# Nanobody mutations at a flavin reductase interface

The target was flavin reductase from Pseudomonadota: MNQPSKDELAAQYKAGMRRLAAGVSLITTGHGETQAGLIATAVNSVSADPPTLLICVNQSASAHDIIAACGNFCVNILPTACIDIAGQFSSSARRSERFASGEWRTLASGAPVLCDALASFDCRVTQQIAYHSHTIFLGEILDVRVTETEVEPLIYLDRNFHRGVSPYQLNPA

The starting nanobody, numbered sequentially along the chain, was: QLQLVESGGGLVQAGGSMRLSCAASRNLGDSWRGWHRQAPGKQRELVAKIDGSRTFYADSVKGRFTISRDNTKNTVYLQMNSLKVEDTAVYYCAALDPSDGKAYWGQGTQVTVSS

Folding the sequences together gives this model.
């Protein structure tokens, strides 16, 4: 029996990945007046010592080349309340709205940091690995901001944004 | 469309100095410019950047390398002092073009530091 065709495997891969629920992050990059960002779910921890995470960014994303050149990024974990900001960064038609609304600051790397994020991980790029259509950026975390609010994360699942997570009850009555 | 051309590389003895230049095909003003390097078998790394009047350096080169720019010549420089064998790499300049919001890279220039 032959393996699936390249196109069949790609379709199966995409279908399988739709089953993976993921938190939504806003990745921001740049310095000074150079600001860019993208919505991403491909964020993962790598090490606690030193604190390191990775992001996986499509090379066609407008922010990709800015991350690569500037050597910085911030991972802003989005709450459900930031759905409009997620929309701004998910649509090229809304590019002019980006960074104009919301409350922003900078930390050590100079990347924009969204004040309303649940948490922000401010990183310098220590390694970048191009692989096919994507680049994996490893980021050493220079600073972390955690917001003292109720944790209501924005979730991406099956091509949709979702709200509302409930703790699982593990203690039988 | 923006073109960046590095020059100034070559062979230098450890402890020596060298200045790299990166000329842009048009005026970029105070926009972001940077230098990366890639040693054989290693990943490309940012070594220095300048955006407006702010400069940043990788820890491995801090105190030894200086980035500067001359907007009258559309050129950014990397002054490299106290060179070490570990500094051997291809050095690439990079720029963000504010007119289209894209990043551009030069072709690279080889720096070889001999012991």
């Amino acid at each position: 029996m032959n393996q699936p065709s390249k196109d069949e495997l790609a379709a199966q891969y995409k279908a399988g990945m739709r089953r993976l629920a993921a938190g939504v992050s806003l990745i921001t990059t740049g310095h000074g007046e150079t600001q860019a960002g993208l919505i991403a779910t491909a964020v993962n921890s790598v090490s606690a010592d030193p604190p390191t995470l990775l992001i996986c960014v499509n090379q066609s994303a407008s922010a990709h080349d800015i991350i690569a050149a500037c050597g910085n990024f911030c991972v802003n974990i989005l709450p459900t309340a930031c759905i409009d900001i997620a929309g701004q960064f998910s649509s090229s038609a809304r590019r002019s709205e980006r960074f104009a609304s919301g409350e922003w600051r900078t930390l050590a790397s100079g990347a924009p940091v969204l004040c309303d994020a649940l948490a922000s991980f401010d990183c310098r790029v220590t390694q970048q690995i191009a692989y096919h259509s994507h680049t994996i950026f490893l980021g050493e975390i220079l600073d972390v901001r955690v917001t003292e609010t109720e944790v209501e994360p924005l979730i991406y699942l099956d091509r949709n944004f979702h709200r509302g997570v409930s703790p699982y009850q593990l203690n039988p009555a | 469309q923006l073109q960046l051309v590095e020059s100034g590389g070559g062979l230098v003895q450890a402890g020596g100095s060298m200045r790299l230049s990166c000329a842009a095909s048009r005026n970029l003003g105070d926009s972001w410019r940077g230098w990366h390097r890639q040693a054989p078998g290693k990943q490309r790394e940012l070594v220095a950047k300048i955006d407006g009047s702010r400069t940043f350096y990788a820890d491995s080169v801090k105190g030894r390398f200086t980035i500067s720019r001359d907007n009258t010549k559309n050129t950014v420089y990397l002054q490299m002092n106290s060179l070490k064998v570990e500094d051997t790499a291809v050095y690439y300049c990079a720029a963000l073009d504010p007119s289209d919001g894209k990043a551009y890279w030069g072709q690279g220039t080889q720096v070889t530091v001999s012991s």

Every structure and every verdict on binding here came from prediction, not measurement.

## CDR2 position 51 and CDR3 position 96

The first candidate, D51F in CDR2, ranked level with the starting design, which remained the parent sequence. The binder's Asp51 had rested against target His31, in a loop. Phenylalanine kept that contact and reached the neighbouring Gly32. Elsewhere, binder Lys49 gained a hydrogen bond to His31 while binder Trp105 lost contact with target Ala68, so gains and losses may have cancelled.

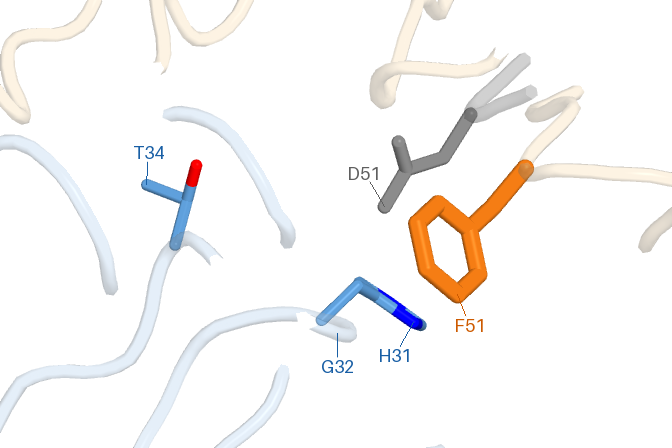
D51F beside target His31, Gly32 and Thr34, with the old side chain in gray, the new one in orange and target residues in blue. Each close-up shows one of several predicted models, with close polar atoms joined by dashes; the description keeps to bonds found in a majority of the models.

D51E also left predicted affinity about the same and was not kept. The longer acid still lay against target His31 and added hydrogen bonds to it and to the Gly32 backbone. Those bonds may only have repaid the cost of taking a carboxylate out of water.

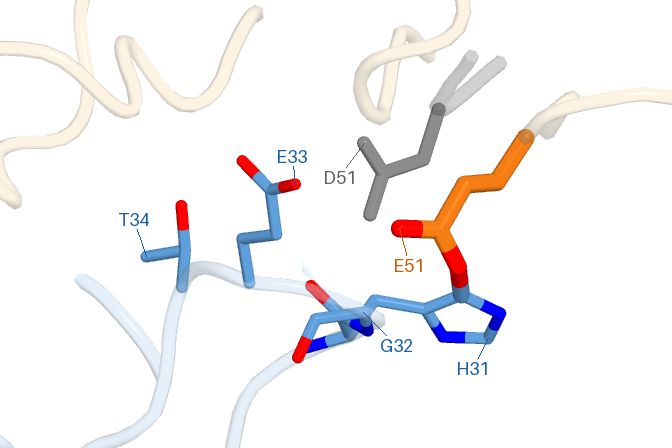
D51E beside the target loop from His31 to Thr34.

With L96Q in CDR3, the modelled interface deteriorated sharply. Binder Leu96 had nestled against target Thr34 and the helix residue Ile66. The variant could not be placed reliably on the target, but a polar amide was probably a poor match for those carbon surfaces.

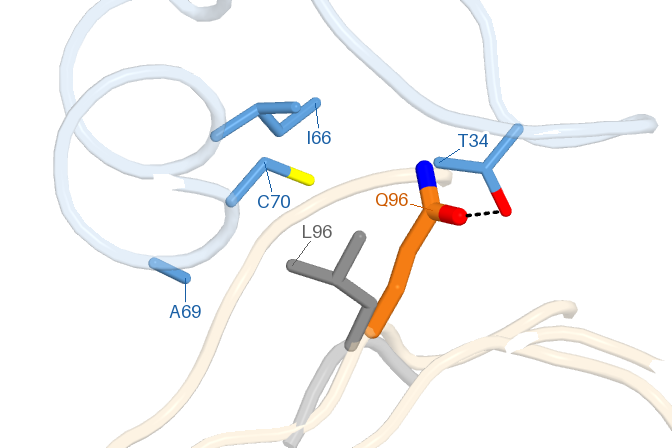
L96Q with target Thr34, Ile66, Ala69 and Cys70.

D51Y outperformed the starting design in silico and became the parent sequence. Where aspartate had touched only target His31, tyrosine lay against both His31 and Gly32 and hydrogen-bonded to the Gly32 backbone. Phenylalanine had offered the wider packing and glutamate the backbone bond, which suggests that the benefit came from having both together.

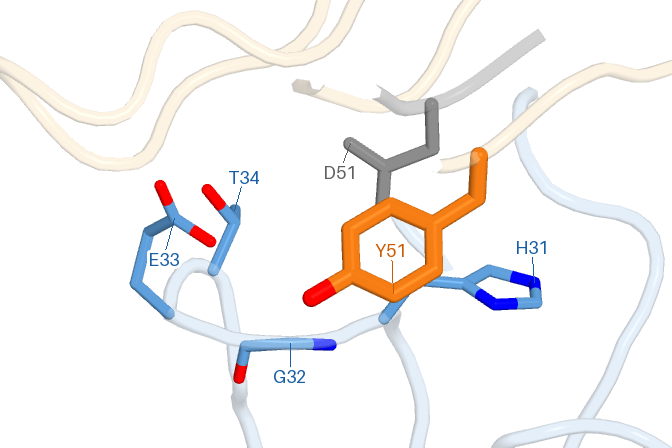
D51Y alongside target His31, Gly32, Glu33 and Thr34.

## CDR3 and CDR2 around target Thr34 and Cys70

P98A in CDR3 made no appreciable difference to the ranking, so proline stayed. It had only grazed target Glu33 and Thr34, and alanine only grazed Thr34, as expected at the edge of an interface. A salt bridge between binder Asp59 and target Arg124 disappeared without an evident penalty.

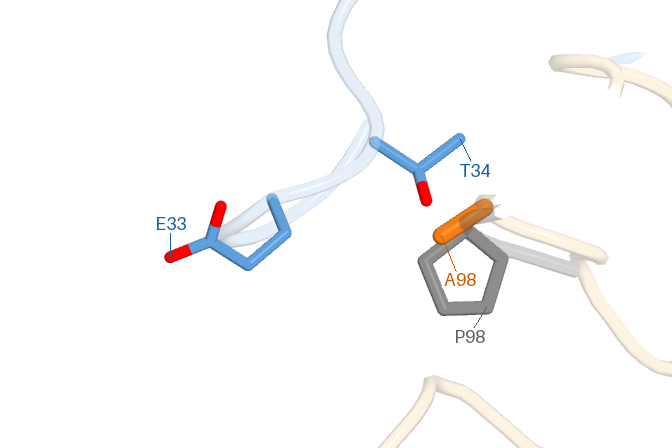
P98A near target Glu33 and Thr34.

Predicted affinity decreased steeply with L96Y. In the parent sequence, Leu96 now contacted target Cys70 as well as Thr34 and Ile66. Tyrosine yielded no dependable model of the complex, perhaps because its long, rigid ring could not fit where leucine had.

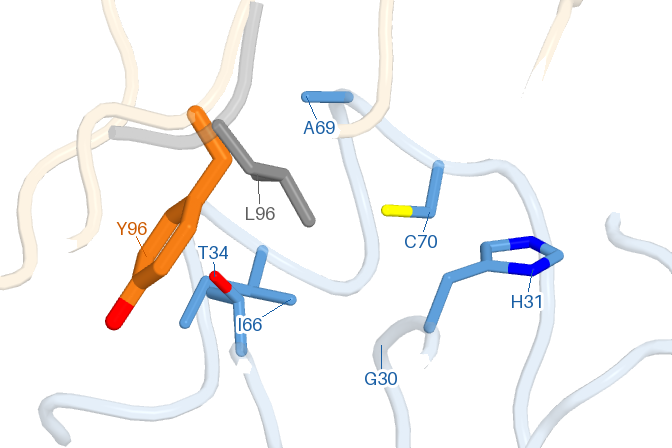
L96Y laid onto the parent's pose, near target Thr34, Ile66 and Cys70.

L96R ranked far worse as well, and its binding mode was unresolved. Arginine would have brought extra length and a positive charge to the largely nonpolar patch of target Thr34, Ile66 and Cys70, and either could have been costly.

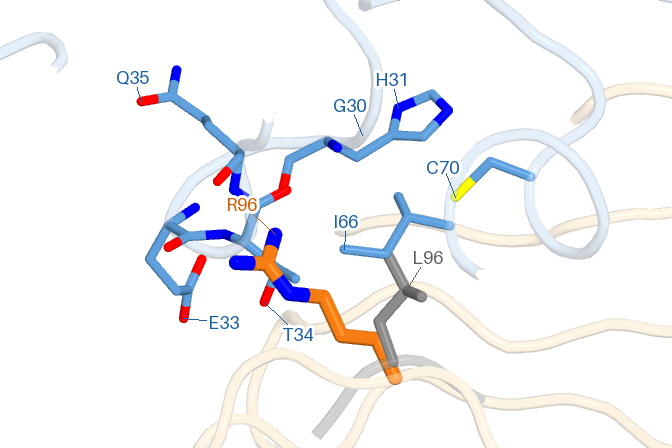
L96R overlaid on the parent's pose, with target Glu33, Thr34, Ile66 and Cys70.

K49I in CDR2 underperformed heavily in silico. Binder Lys49 had made only glancing contact with target His31, Cys70 and Ser109 in this parent, and the variant had no trustworthy placement. Such light contacts did not account for so large a loss.

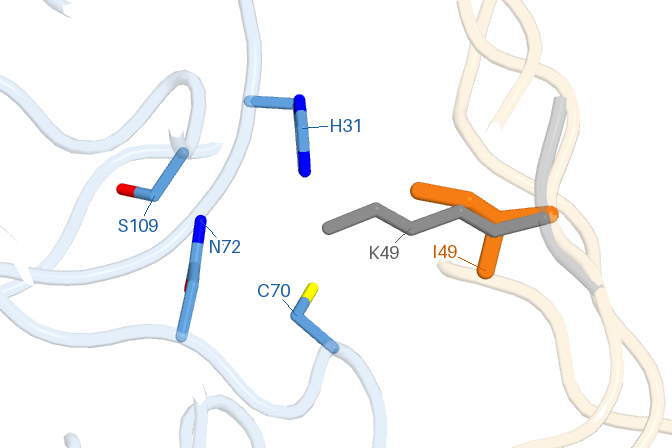
K49I laid onto the parent's pose, near target His31, Cys70, Asn72 and Ser109.

The modelled interface deteriorated greatly with L96T, leaving the arrangement of the complex uncertain. Threonine is shorter and more polar than leucine and probably could not span target Thr34, Ile66 and Cys70. Excess bulk therefore could not be the only problem at this position.

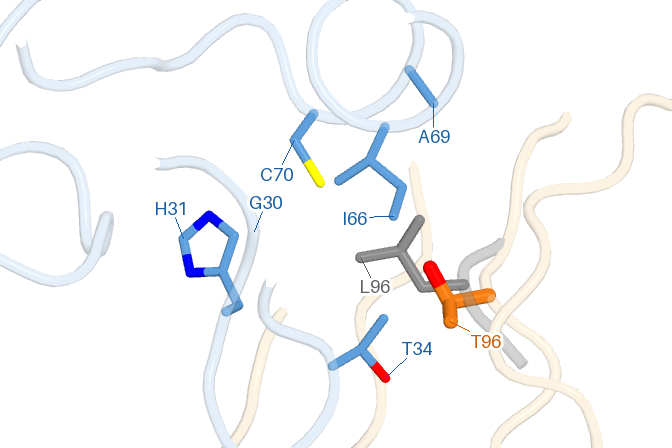
L96T superimposed on the parent's pose, with target Thr34, Ile66, Ala69 and Cys70.

## The target's His31 loop and its surroundings

Y51T ranked worse than the parent sequence. Threonine still touched target His31 but gave up tyrosine's packing and backbone hydrogen bond at Gly32. Both side chains carry a hydroxyl, but threonine's presumably sat too close to the binder's own backbone to reach.

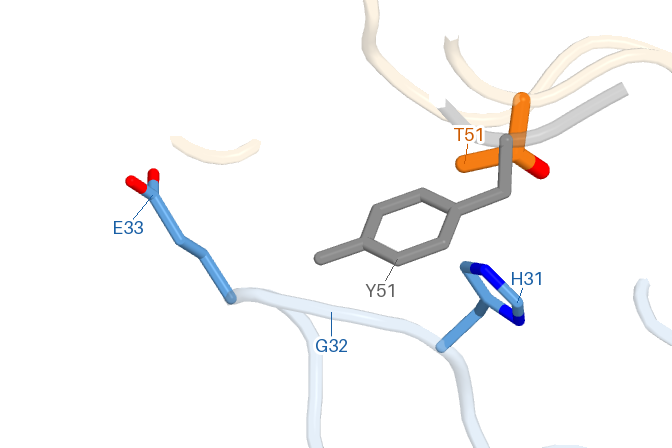
Y51T beside target His31, Gly32 and Glu33.

L96W brought a large decrease in predicted affinity. No credible complex emerged to show what replaced leucine's contacts with target Thr34, Ile66 and Cys70. Tryptophan is hydrophobic but much bigger, which suggests that shape mattered here along with nonpolar character.

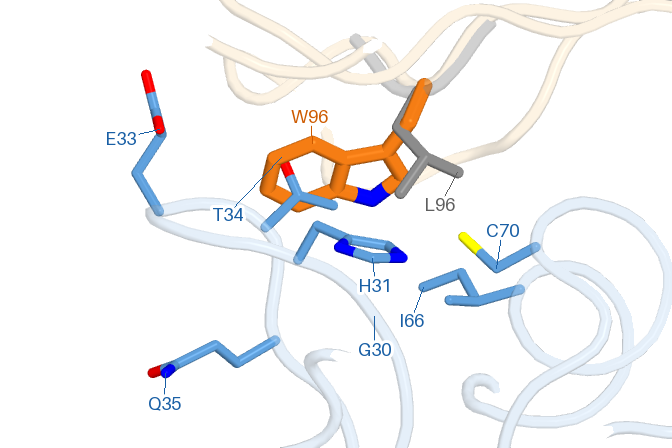
L96W laid onto the parent's pose, among target His31, Thr34, Ile66 and Cys70.

R54L in CDR2 ranked far worse, and the variant could not be positioned with confidence. Binder Arg54 had touched target His31 in the starting design but had no stable target contact in this parent, so the contacts offered no explanation. It may have helped to hold CDR2 in shape.

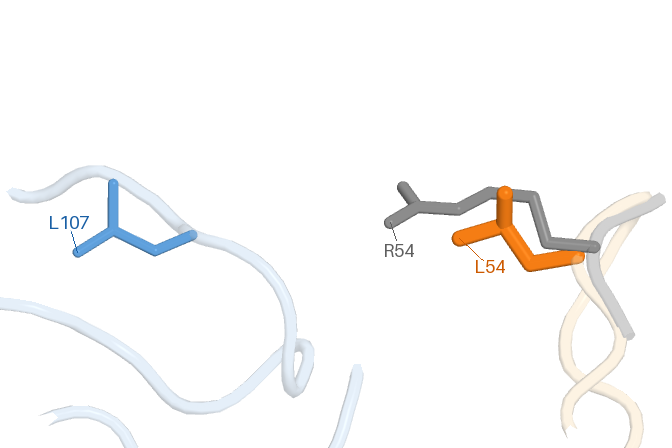
R54L overlaid on the parent's pose, with target Leu107.

Y51H underperformed the parent sequence in silico. Histidine retained contact with target His31 but lost both interactions with Gly32, and the salt bridge from binder Asp59 to target Arg124 also went. A smaller polar ring apparently could not match tyrosine's reach, and Tyr51 stayed.

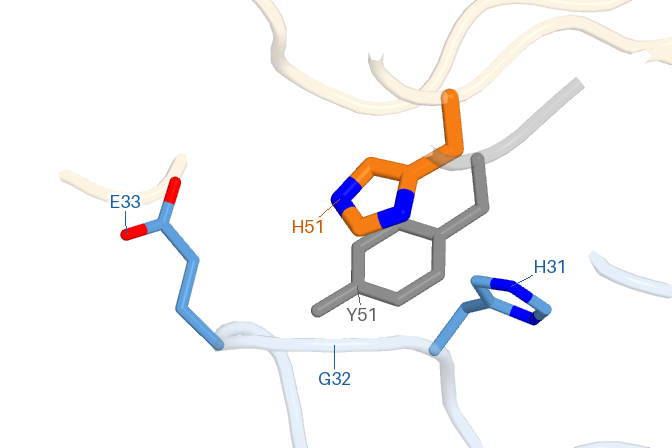
Y51H next to target His31, Gly32 and Glu33.

## CDR3 position 101

With G101F, predicted affinity decreased sharply. Binder Gly101 had only brushed target Thr34 and Ile66, and the variant gave no reliable picture of the complex. A bulky ring may have crowded the target or distorted CDR3.

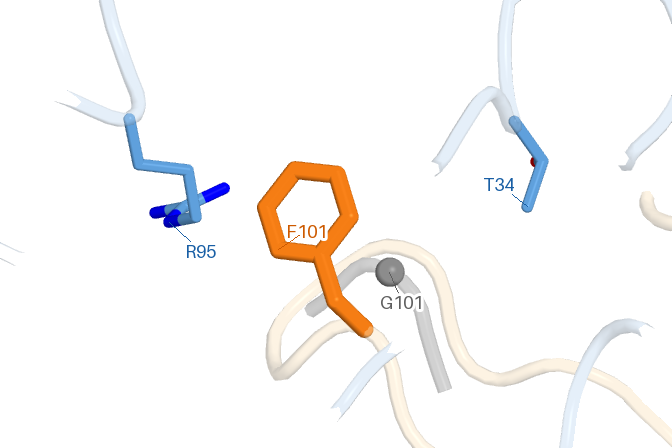
G101F with target Thr34 and Arg95.

G101N improved the modelled interface and joined D51Y in the parent sequence. In place of glycine's faint contacts, asparagine hydrogen-bonded to the backbone of target Gln35, a strand residue. Binder Ala103 also gained contact with target Ile66, although binder Asp59 lost its salt bridge to target Arg124. The position evidently had room for a side chain, and a compact amide probably suited the nearby backbone better than a phenyl ring.

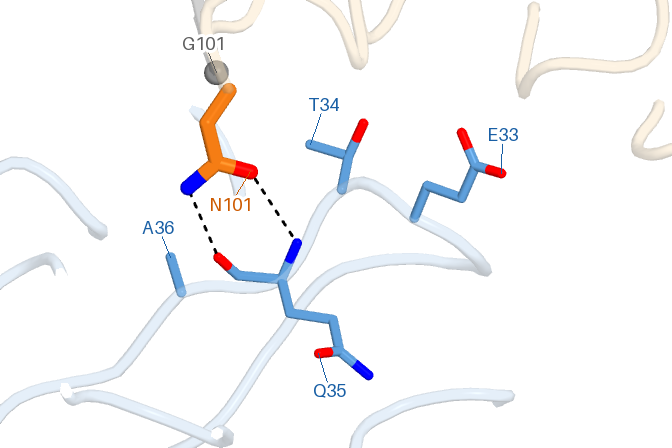
G101N beside target Glu33, Thr34, Gln35 and Ala36.

## CDR1 and CDR2 facing target His31 and Cys70

W32L in CDR1 ranked better and was carried forward. Tryptophan had lain against target His31, Ala69 and Cys70, and leucine kept His31 and Cys70. Binder Lys49 gained hydrogen bonds to target His31 and the Cys70 backbone, while the binder's framework residue Gln43 gained one to the backbone of target Ala130. The smaller side chain may have let the surfaces settle together, bringing these polar groups within reach.

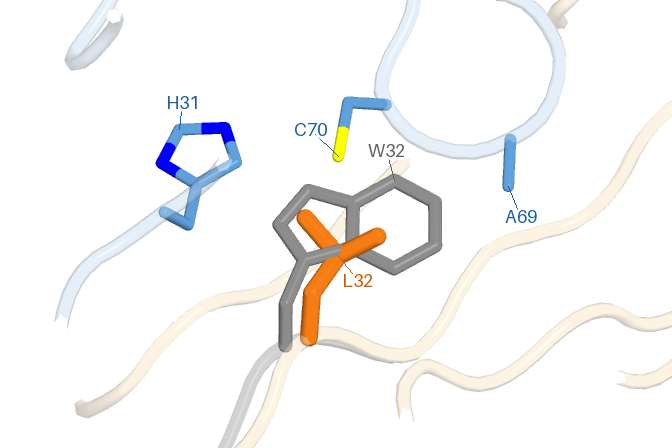
W32L with target His31, Ala69 and Cys70.

Predicted affinity decreased with K49L, so lysine stayed. Leucine replaced the hydrogen bonds to target His31 and Cys70 with simple packing, and the nanobody shifted. Binder Tyr51 gained a hydrogen bond to target His31 and binder Phe56 came against it, while binder Leu32 lost touch with it. Binder Gln43 moved from target Gln128 and Ile129 to Gln127. Taken with K49I, this suggests that lysine's long, polar side chain helped set the orientation in a way that aliphatic residues could not.

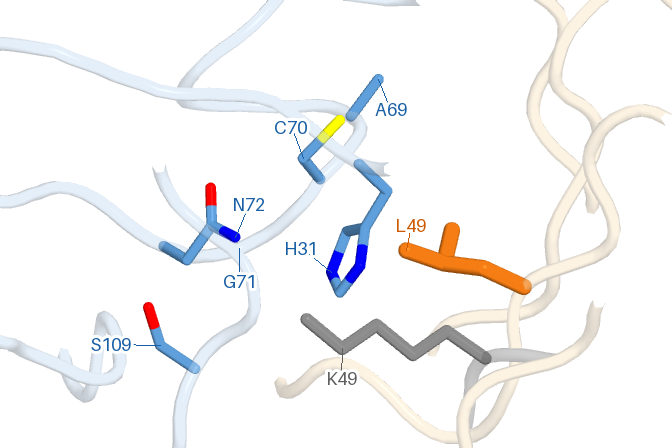
K49L near target His31, Cys70, Asn72 and Ser109.

## The interface as a whole

The best design, D51Y/G101N/W32L, ranked far better than the start and had a confidently predicted interface. Its sequence was: QLQLVESGGGLVQAGGSMRLSCAASRNLGDSLRGWHRQAPGKQRELVAKIYGSRTFYADSVKGRFTISRDNTKNTVYLQMNSLKVEDTAVYYCAALDPSDNKAYWGQGTQVTVSS

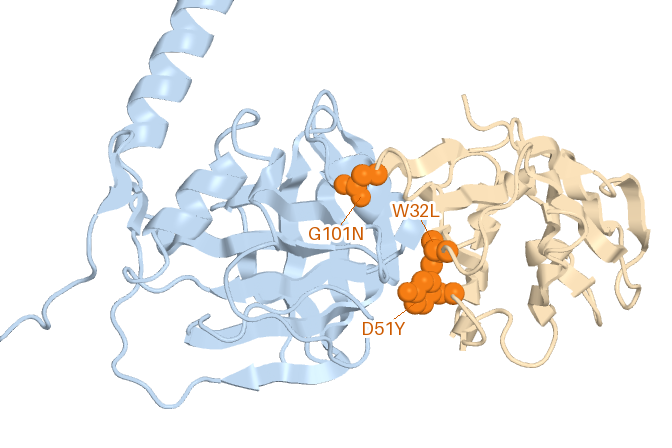
The whole final complex, with the target in pale blue, the binder in pale orange and side chains that differ from the start as orange spheres.

The predictions favored a binder that spanned the target's His31 loop and the helix carrying Ile66 and Cys70, using moderately sized aliphatic side chains. Binder Leu96 lay against target Thr34, Ile66 and Cys70, and binder Leu32 against His31 and Cys70. Around them, the models preferred polar groups able to reach the target's backbone: binder Lys49 at Cys70 and binder Asn101 at Gln35. Tyrosine was the best residue tried at position 51, covering target His31 and Gly32, although its backbone hydrogen bond was absent from the final model.

Other binder residues completed the modelled interface but were never varied, so their preferences remained untested. His36 and Trp105 met the target helix around Ala69, and Ala103 met it at Asp65 and Ile66. Gln43 lay along the target strand from Gln128 to Ala130, while Phe56 and a restored Asp59 salt bridge engaged target Arg124.

On the binder, the predictions argued against polar, charged or aromatic replacements for Leu96, aliphatic replacements for Lys49, threonine or histidine in place of Tyr51, and phenylalanine at position 101. They also favored keeping Arg54 over leucine, even though it had no lasting contact with the target.